# Mutating a minibinder against a Yersiniaceae OB domain protein

The target was the transport-associated OB type 2 domain-containing protein from Yersiniaceae.

Target sequence: MRDDIQFTLQPSSGAQSYGRGDTVRLTTANLRHEYQIDVSILFREGNVFHGSVIAAAPRLDIPLKAWEINPGEEVVFRKENIAKALPGAR

Starting minibinder: MPALRVFKNILANPDAPLSDIKMYIFNTTLLSEKISDNEKLISKVFYLDDLAYKSKDKEEVMRLGRELAKTVEKILAEQ

Backbone model:
Amino acid sequence: MRDDIQFTLQPSSGAQSYGRGDTVRLTTANLRHEYQIDVSILFREGNVFHGSVIAAAPRLDIPLKAWEINPGEEVVFRKENIAKALPGAR
Amino acid sequence: MPALRVFKNILANPDAPLSDIKMYIFNTTLLSEKISDNEKLISKVFYLDDLAYKSKDKEEVMRLGRELAKTVEKILAEQ
């Protein structure tokens, strides 16, 4: 589990609710490179979500072995980090 | 394979950004290699990924993505 990654704050969608099986998009904030990741939500504890990375893309085209986050890793984030939900959750 | 489900929905959306299509082609290719030893099918997946990476034509990339998704479904059916 990666609890060392921070994500950017996103404009709030207000009453949008997310839960297990939803796929959401995050942008990393504290890594050497900026990554867009799509995460399938596993569970929620209060304001904290746990999710599994299902897809990742660095903003810059860098070799795969230099990636700081990869599909299959588990991440921790908050609702305010969610840029959008992706279709086809689950 | 949640990534494949999301990818198929992206492919069904005519307004999907080219970057999202390429992102899921690449990530689906990576996952297929981890789950299969079928060299012929994996080689086809990598070939399609390489063609999609080099293209700037959204319609072509969508077509390559649909073919790649079908090939990965074959891989999953053999498991």
């Amino acid at each position: 589990m990666r609890d060392d990654i921070q994500f950017t704050l996103q404009p709030s969608s207000g009453a949008q609710s997310y839960g297990r099986g939803d796929t959401v998009r995050l942008t990393t904030a504290n890594l050497r490179h900026e990554y867009q990741i799509d995460v399938s939500i596993l569970f929620r504890e209060g304001n904290v979500f746990h999710g599994s990375v299902i897809a990742a893309a660095p903003r810059l085209d860098i070799p795969l072995k230099a990636w700081e986050i990869n599909p299959g890793e588990e991440v921790v984030f908050r609702k305010e980090n969610i840029a959008k939900a992706l279709p086809g959750a689950r | 394979m949640p990534a494949l489900r999301v990818f198929k929905n992206i492919l069904a959306n005519p307004d999907a950004p080219l970057s999202d299509i390429k992102m899921y082609i690449f990530n689906t290719t990576l996952l297929s290699e981890k789950i299969s030893d079928n060299e012929k099918l994996i080689s086809k997946v990598f070939y399609l990924d390489d063609l999609a990476y080099k293209s700037k034509d959204k319609e072509e990339v969508m077509r390559l993505g649909r073919e790649l998704a079908k090939t990965v479904e074959k891989i999953l059916a053999e498991q």

All structures here were computed, so every effect on binding is a prediction rather than a measurement.

## R5H/N9M

The double mutation R5H/N9M, in the binder's first helix, was predicted to be tolerated. R5 had only grazed target residues G88, A89 and R90, whereas histidine rested against G88 and A89 and hydrogen bonded to the G88 backbone. M9 lay against the target's P87 and G88, as asparagine had, while binder V6 lost contact with target L86. These exchanges brought no net gain, and the starting design remained the parent sequence.

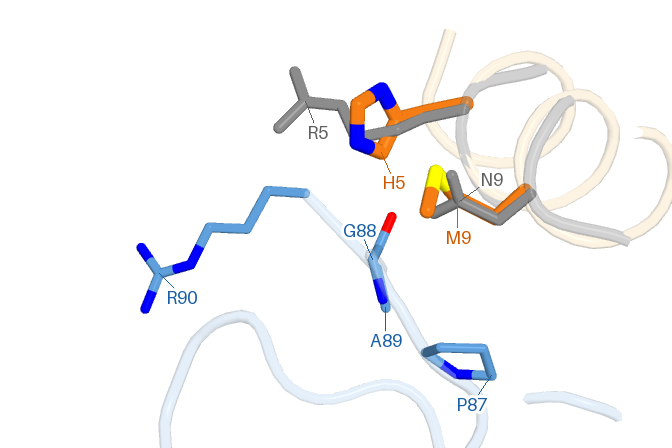
R5H/N9M beside target P87, G88, A89 and R90, with old side chains in gray, new ones in orange and target residues in blue. The close-ups each come from a single predicted structure, whose polar contacts are dashed; the text counts only contacts that most of the models share.

## Y53Q

Y53Q, in helix 3, left the predicted stability of the complex about the same. The tyrosine had hydrogen bonded to D61 in a target loop, and the shorter glutamine found no lasting partner. Binder V6 again parted from target L86. Neither contact appeared to be worth much, but with nothing gained the mutation was set aside.

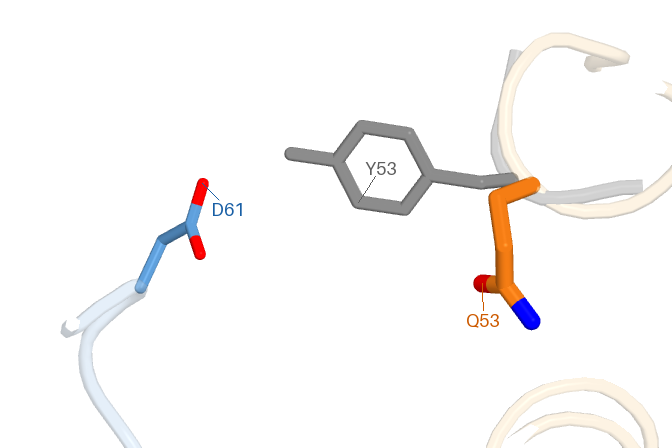
Y53Q shown with target D61.

## Y24W

In helix 2, Y24W was predicted to be severely damaging. Y24 had nestled against D38 and A55 on the target's strands and hydrogen bonded to D38. With tryptophan, the binder could not be placed reliably on the target, so there were no new contacts to interpret. The larger ring system may not fit where tyrosine did, and it lacks the hydroxyl that suits an aspartate partner. Y24 was retained.

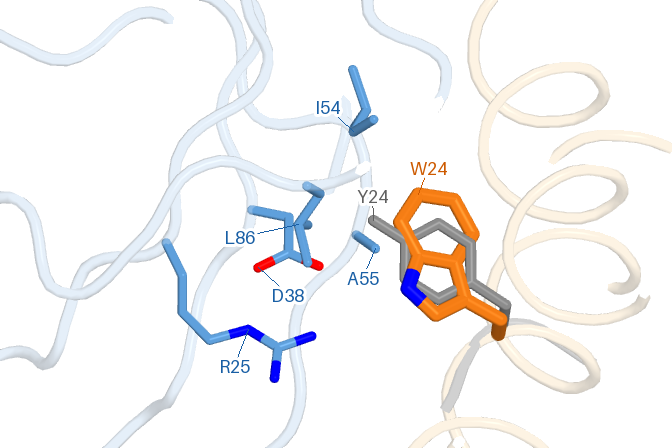
The Y24W variant overlaid on the parent's pose, with target R25, D38, I54, A55 and L86.

## D20N

D20N was predicted to destabilize the complex greatly. This helix 2 aspartate had formed a salt bridge with target R25, and the variant had no convincing modeled binding position. Asparagine is nearly the same size as aspartate but neutral, which suggests that the negative charge facing the arginine was what mattered. The parent sequence kept D20.

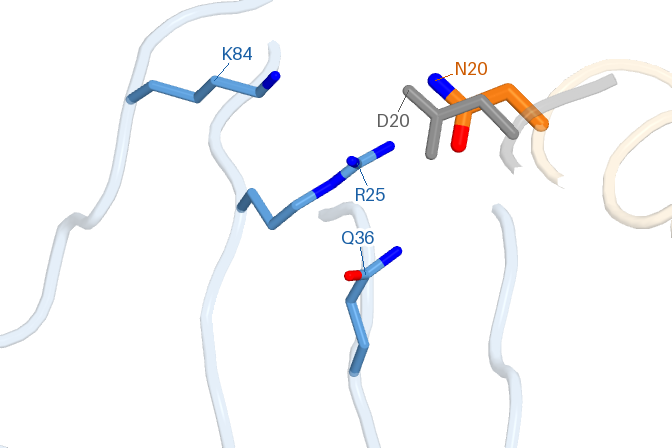
D20N shown with target R25, Q36 and K84.

## N9A/N38D

Together, N9A and N38D were predicted to be advantageous. In helix 1, the small alanine still met target P87 but no longer reached G88. Binder position 38, in a loop, had no persistent target contact as either residue. Elsewhere, binder D20 gained a salt bridge to target K84. The benefit could not be assigned to either mutation alone, and both entered the parent sequence.

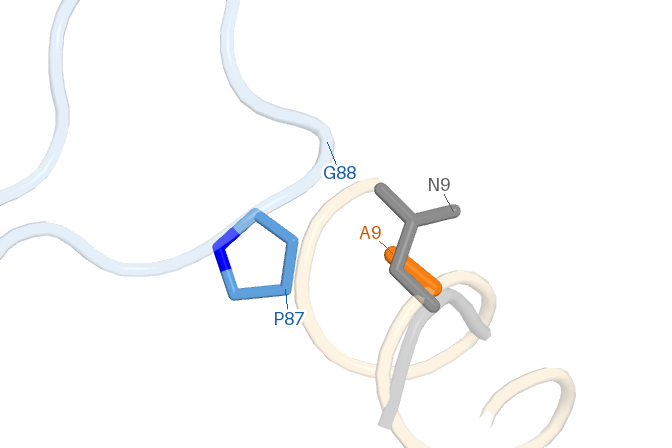
N9A beside target P87 and G88.

## R5D

Reversing a charge in helix 1 with R5D was predicted to be neutral. Arginine had brushed target G88 and R90, while aspartate settled against A89. The bridge between binder D20 and target K84 disappeared without evident cost, casting doubt on it as the reason for the preceding gain. R5D was not kept.

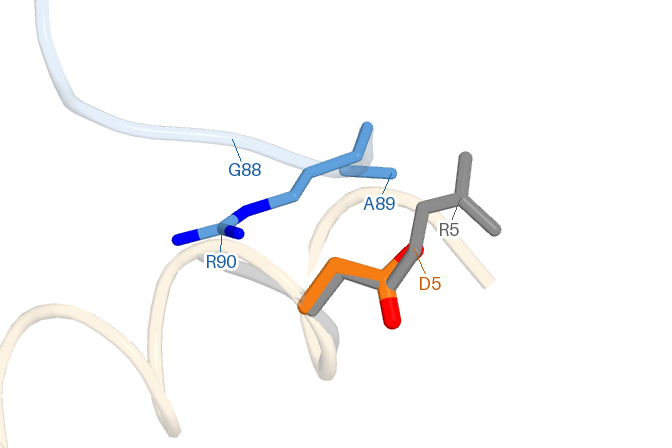
R5D near target G88, A89 and R90.

## A3V

A3V, near the start of helix 1, was predicted to stabilize the complex. Alanine had sat against I54, a hydrophobic residue on a target strand. Valine touched I54 only lightly, but the neighboring binder residue P2 now leaned on it. The branched side chain may have adjusted how the tip of the helix covered this nonpolar spot. V3 was carried forward.

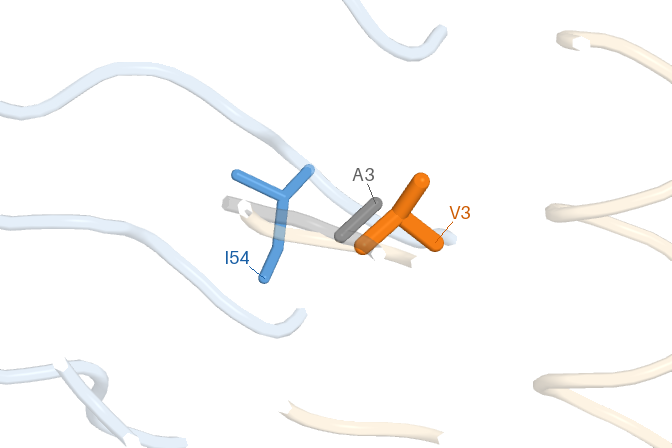
A3V next to target I54.

## V3A/Y53K

Pairing the reversion V3A with Y53K was predicted to be damaging. Alanine, like valine, only skimmed target I54, and binder P2 lost its contact there, although binder V6 picked up target A89. In helix 3, lysine did not replace tyrosine's hydrogen bond and packing with target D61, despite its complementary charge. Either mutation could have caused the decline, and neither was adopted.

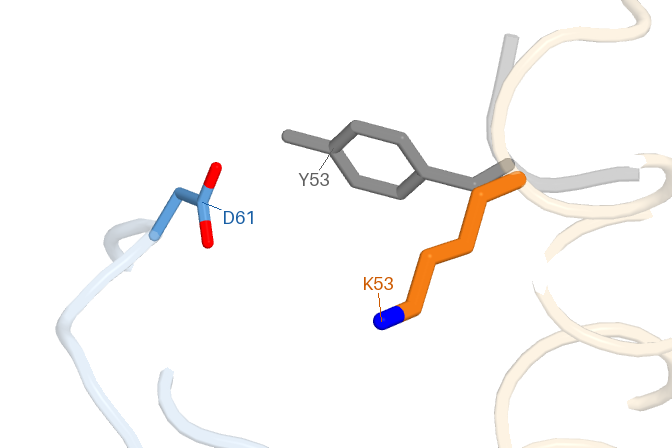
Y53K shown with target D61.

## F46E

The helix 3 mutation F46E was predicted to be advantageous. Neither phenylalanine nor glutamate made lasting contact with the target, so the contacts do not explain the result. A charged, helix-compatible side chain might suit this part of the binder better than an aromatic ring, but that is conjecture. The variant became the parent sequence.

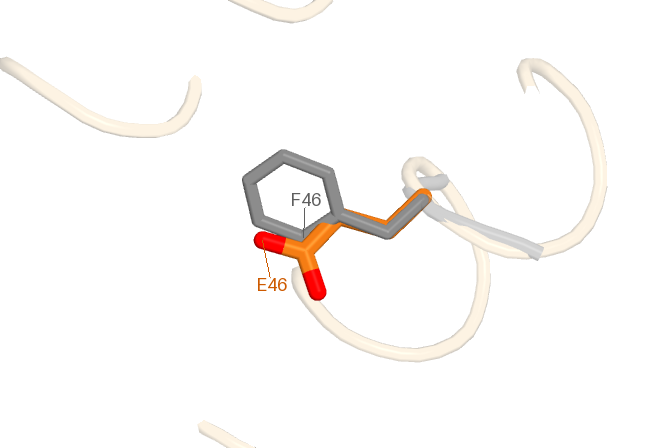
F46E, with no target residue near enough to be drawn.

## V3A

On its own, V3A was predicted to destabilize the complex. Both side chains made only glancing contact with target I54, leaving the structural cause unclear. Still, the result agreed with the earlier gain from A3V and suggested that the reversion could account for the decline of V3A/Y53K. Valine stayed.

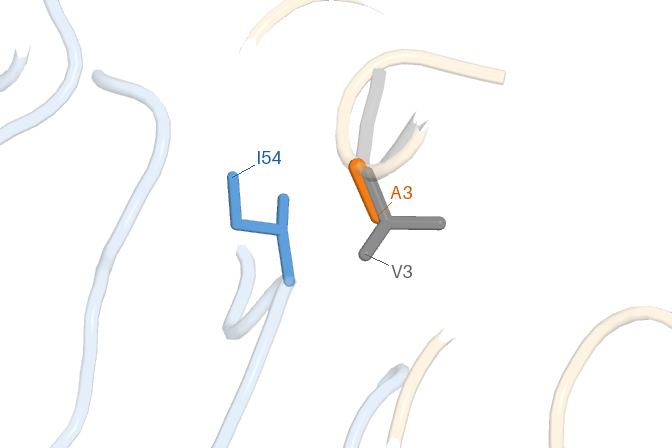
V3A next to target I54.

## F26L

F26L was predicted to be tolerated in helix 2. Phenylalanine had rested against W67 in a target loop, and leucine did the same. A nonpolar aliphatic side chain thus seemed sufficient beside this tryptophan, with no need for an aromatic partner. The parent sequence was left unchanged.

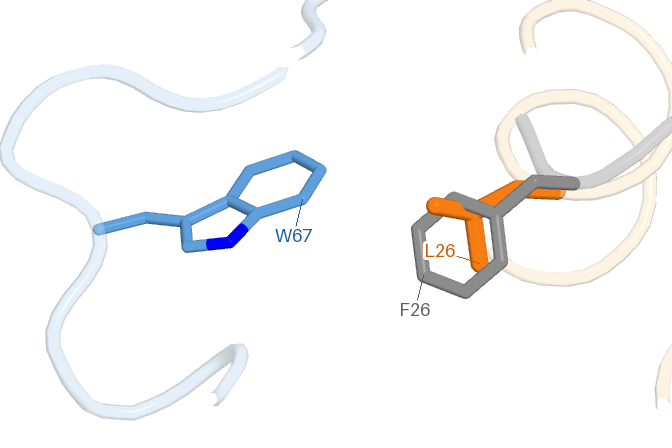
F26L beside target W67.

## Y53Q

In the updated parent sequence, Y53Q made little predicted difference. As before, glutamine gave up the hydrogen bond to target D61 and formed nothing steady in its place. Water can satisfy an exposed aspartate, which may be why that bond was so easily spared. The mutation was not carried forward.

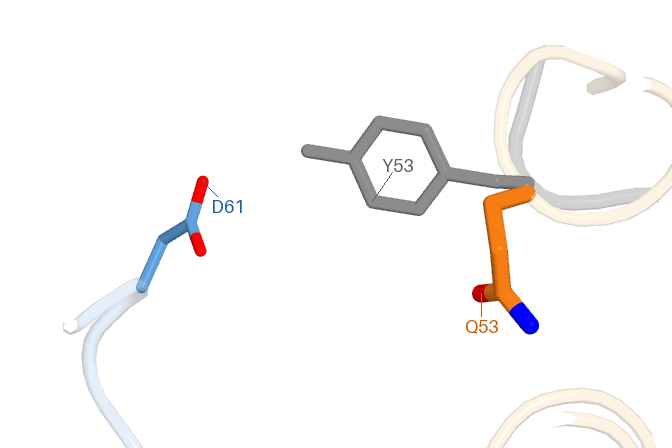
Y53Q and the target's D61.

## R5D/V61A

The R5D/V61A variant was predicted to neither stabilize nor destabilize the complex. At binder position 5, faint contacts with target G88 and R90 gave way to equally faint ones with G88 and A89. Binder position 61, in helix 4, did not engage the target as valine or alanine. The indifference fit their peripheral locations, and both mutations were dropped.

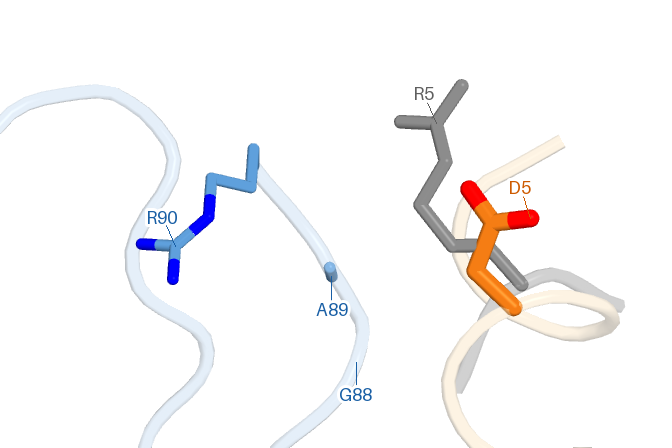
R5D alongside target G88, A89 and R90.

## F26L/V45L

Combining F26L with V45L was predicted to stabilize the complex. L26 preserved the contact with target W67, while position 45 in helix 3 had no regular target partner before or after. New packing appeared elsewhere: binder V3 and Y24 settled against target I54, and binder N27 against target A56. The bridge from binder D20 to target K84 was lost.

Because F26L alone had been neutral in the same parent sequence, the gain probably came from V45L or from the pairing. Leucine favors helices more than valine does and might have helped seat the binder against the target's strands. Both mutations were kept.

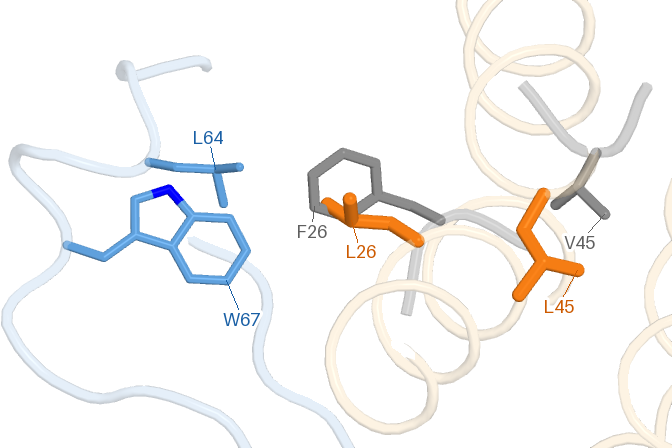
F26L/V45L shown with target L64 and W67.

## K34I

K34I, toward the end of helix 2, was predicted to have no appreciable effect. Lysine had just reached P71 in a target loop, and the shorter isoleucine made no consistent contact. The added hydrophobic surface apparently found nothing on the target to cover, and K34 remained.

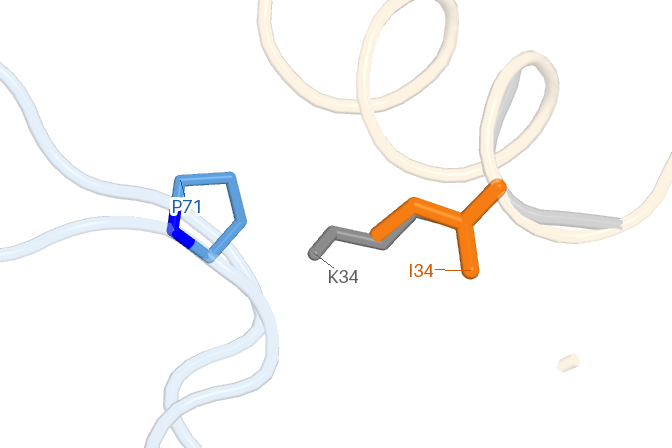
K34I near target P71.

## Y24F/L31F

Two helix 2 mutations, Y24F/L31F, were together predicted to be damaging. F24 still lay against target D38, I54 and A55, but without a hydroxyl it lost the hydrogen bond to D38. F31 retained leucine's contacts with target I54 and P71 and added G72. Binder K34 gained a hydrogen bond to the target's P71 backbone, while binder N27 lost its packing against target A56.

The missing hydroxyl is a plausible cause, since covering a carboxylate without offering it a hydrogen bond tends to be costly. The extra bulk at position 31 could also have contributed. Neither mutation was retained.

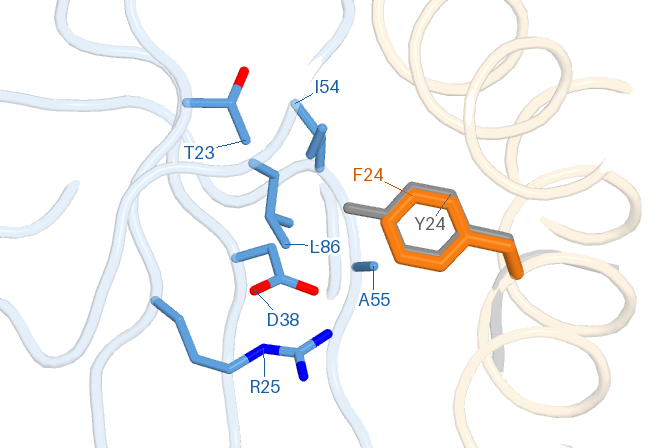
Y24F among target T23, R25, D38, I54, A55 and L86.

## Y53H

Y53H was predicted to be tolerated. Histidine is aromatic and can donate a hydrogen bond, yet it reproduced neither tyrosine's bond to target D61 nor its packing there, perhaps because its reach is shorter. As with glutamine, the loss seemed unimportant. The parent sequence stood.

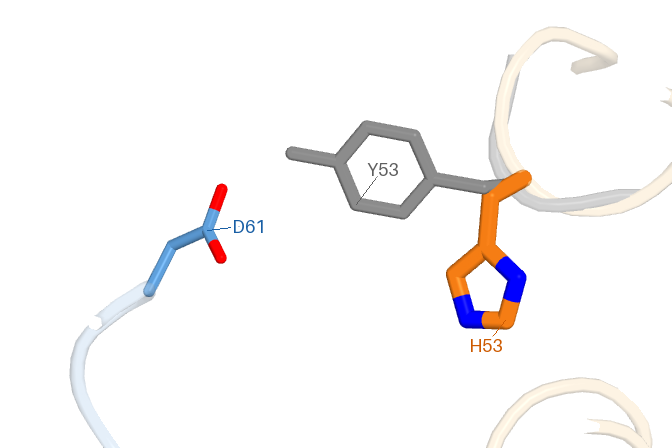
Y53H shown with target D61.

## V6S/N27F

For V6S/N27F, the prediction was a destabilized complex. In helix 1, serine traded valine's packing against target T23 and I54 for a hydrogen bond to T23. In helix 2, phenylalanine spread over target I54, A55, A56, W67 and P71, but could not make asparagine's hydrogen bond to the A56 backbone. Binder K34 came to rest on target P71, while binder A9 and Y53 let go of target P87 and D61, respectively.

Those scattered changes suggest that the large ring may have shifted the binder, although the lost backbone bond or the lost nonpolar contact at position 6 could equally be responsible. The variant was discarded.

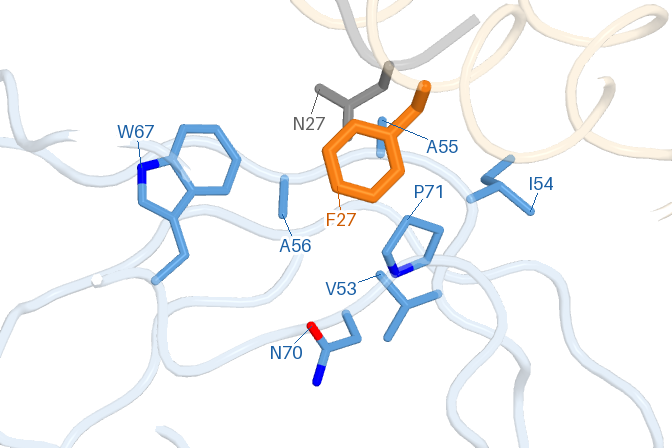
N27F among target V53, I54, A55, A56, W67, N70 and P71.

## R5P/Y53K

R5P/Y53K left predicted binding essentially unchanged. In this parent sequence, R5 lay against target R90 and hydrogen bonded to its backbone, whereas proline merely grazed G88. K53 again failed to hold target D61. Both sets of contacts therefore looked dispensable, and proline may have been accommodated because it sat early in helix 1. The mutations were not adopted.

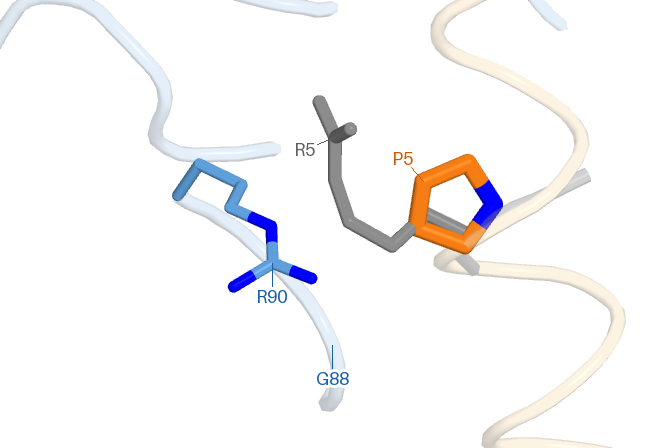
R5P beside target G88 and R90.

## The design carrying A3V/N9A/F26L/N38D/V45L/F46E

The best design overall was the one produced by the F26L/V45L step. It was predicted to form a far more favorable complex than the starting minibinder, and its interface was modeled with confidence.

Final sequence: MPVLRVFKAILANPDAPLSDIKMYILNTTLLSEKISDDEKLISKLEYLDDLAYKSKDKEEVMRLGRELAKTVEKILAEQ

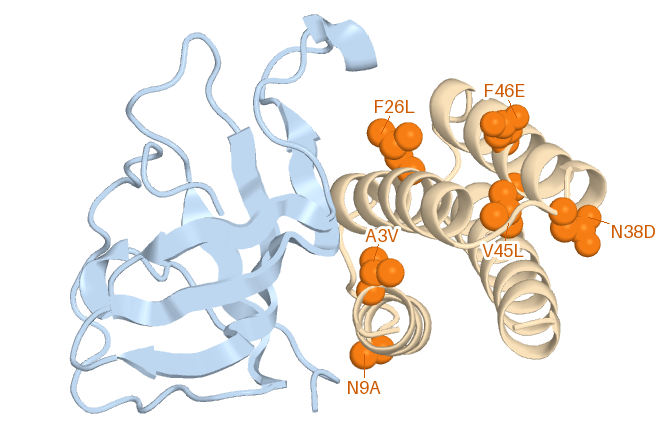
The whole final complex, with the target in pale blue, the binder in pale orange and side chains that differ from the start as orange spheres.

## What this target wants from a binder

The predictions favored an interface built around helix 2, with well-matched polar groups amid nonpolar packing. The clearest preferences were for a negative charge at binder position 20, facing target R25, and a tyrosine at position 24, hydrogen bonding to target D38 while covering I54 and A55. An asparagine at position 27, bonded to the target's A56 backbone, also looked worth keeping, though it was only changed alongside another mutation.

Hydrophobic side chains surrounded these anchors. Binder M23 covered target Q36 and A55 through A57, binder L30 met target L64 and P71, and binder L31 met target I54 and P71, although none was tested alone. Either leucine or phenylalanine served at position 26 against target W67. In helix 1, valine was favored over alanine at position 3 near target I54, which binder V6 also covered.

The predictions argued most strongly against neutralizing D20 or enlarging Y24 to tryptophan. They also disfavored both double mutants that added aromatic bulk to helix 2 while giving up one of its hydrogen bonds to the target. Binder positions 5, 34 and 53 accepted substitutions without benefit. By contrast, F46E and the variants introducing N38D and V45L were predicted to be advantageous, so binder positions that make no steady contact with the target deserve attention too.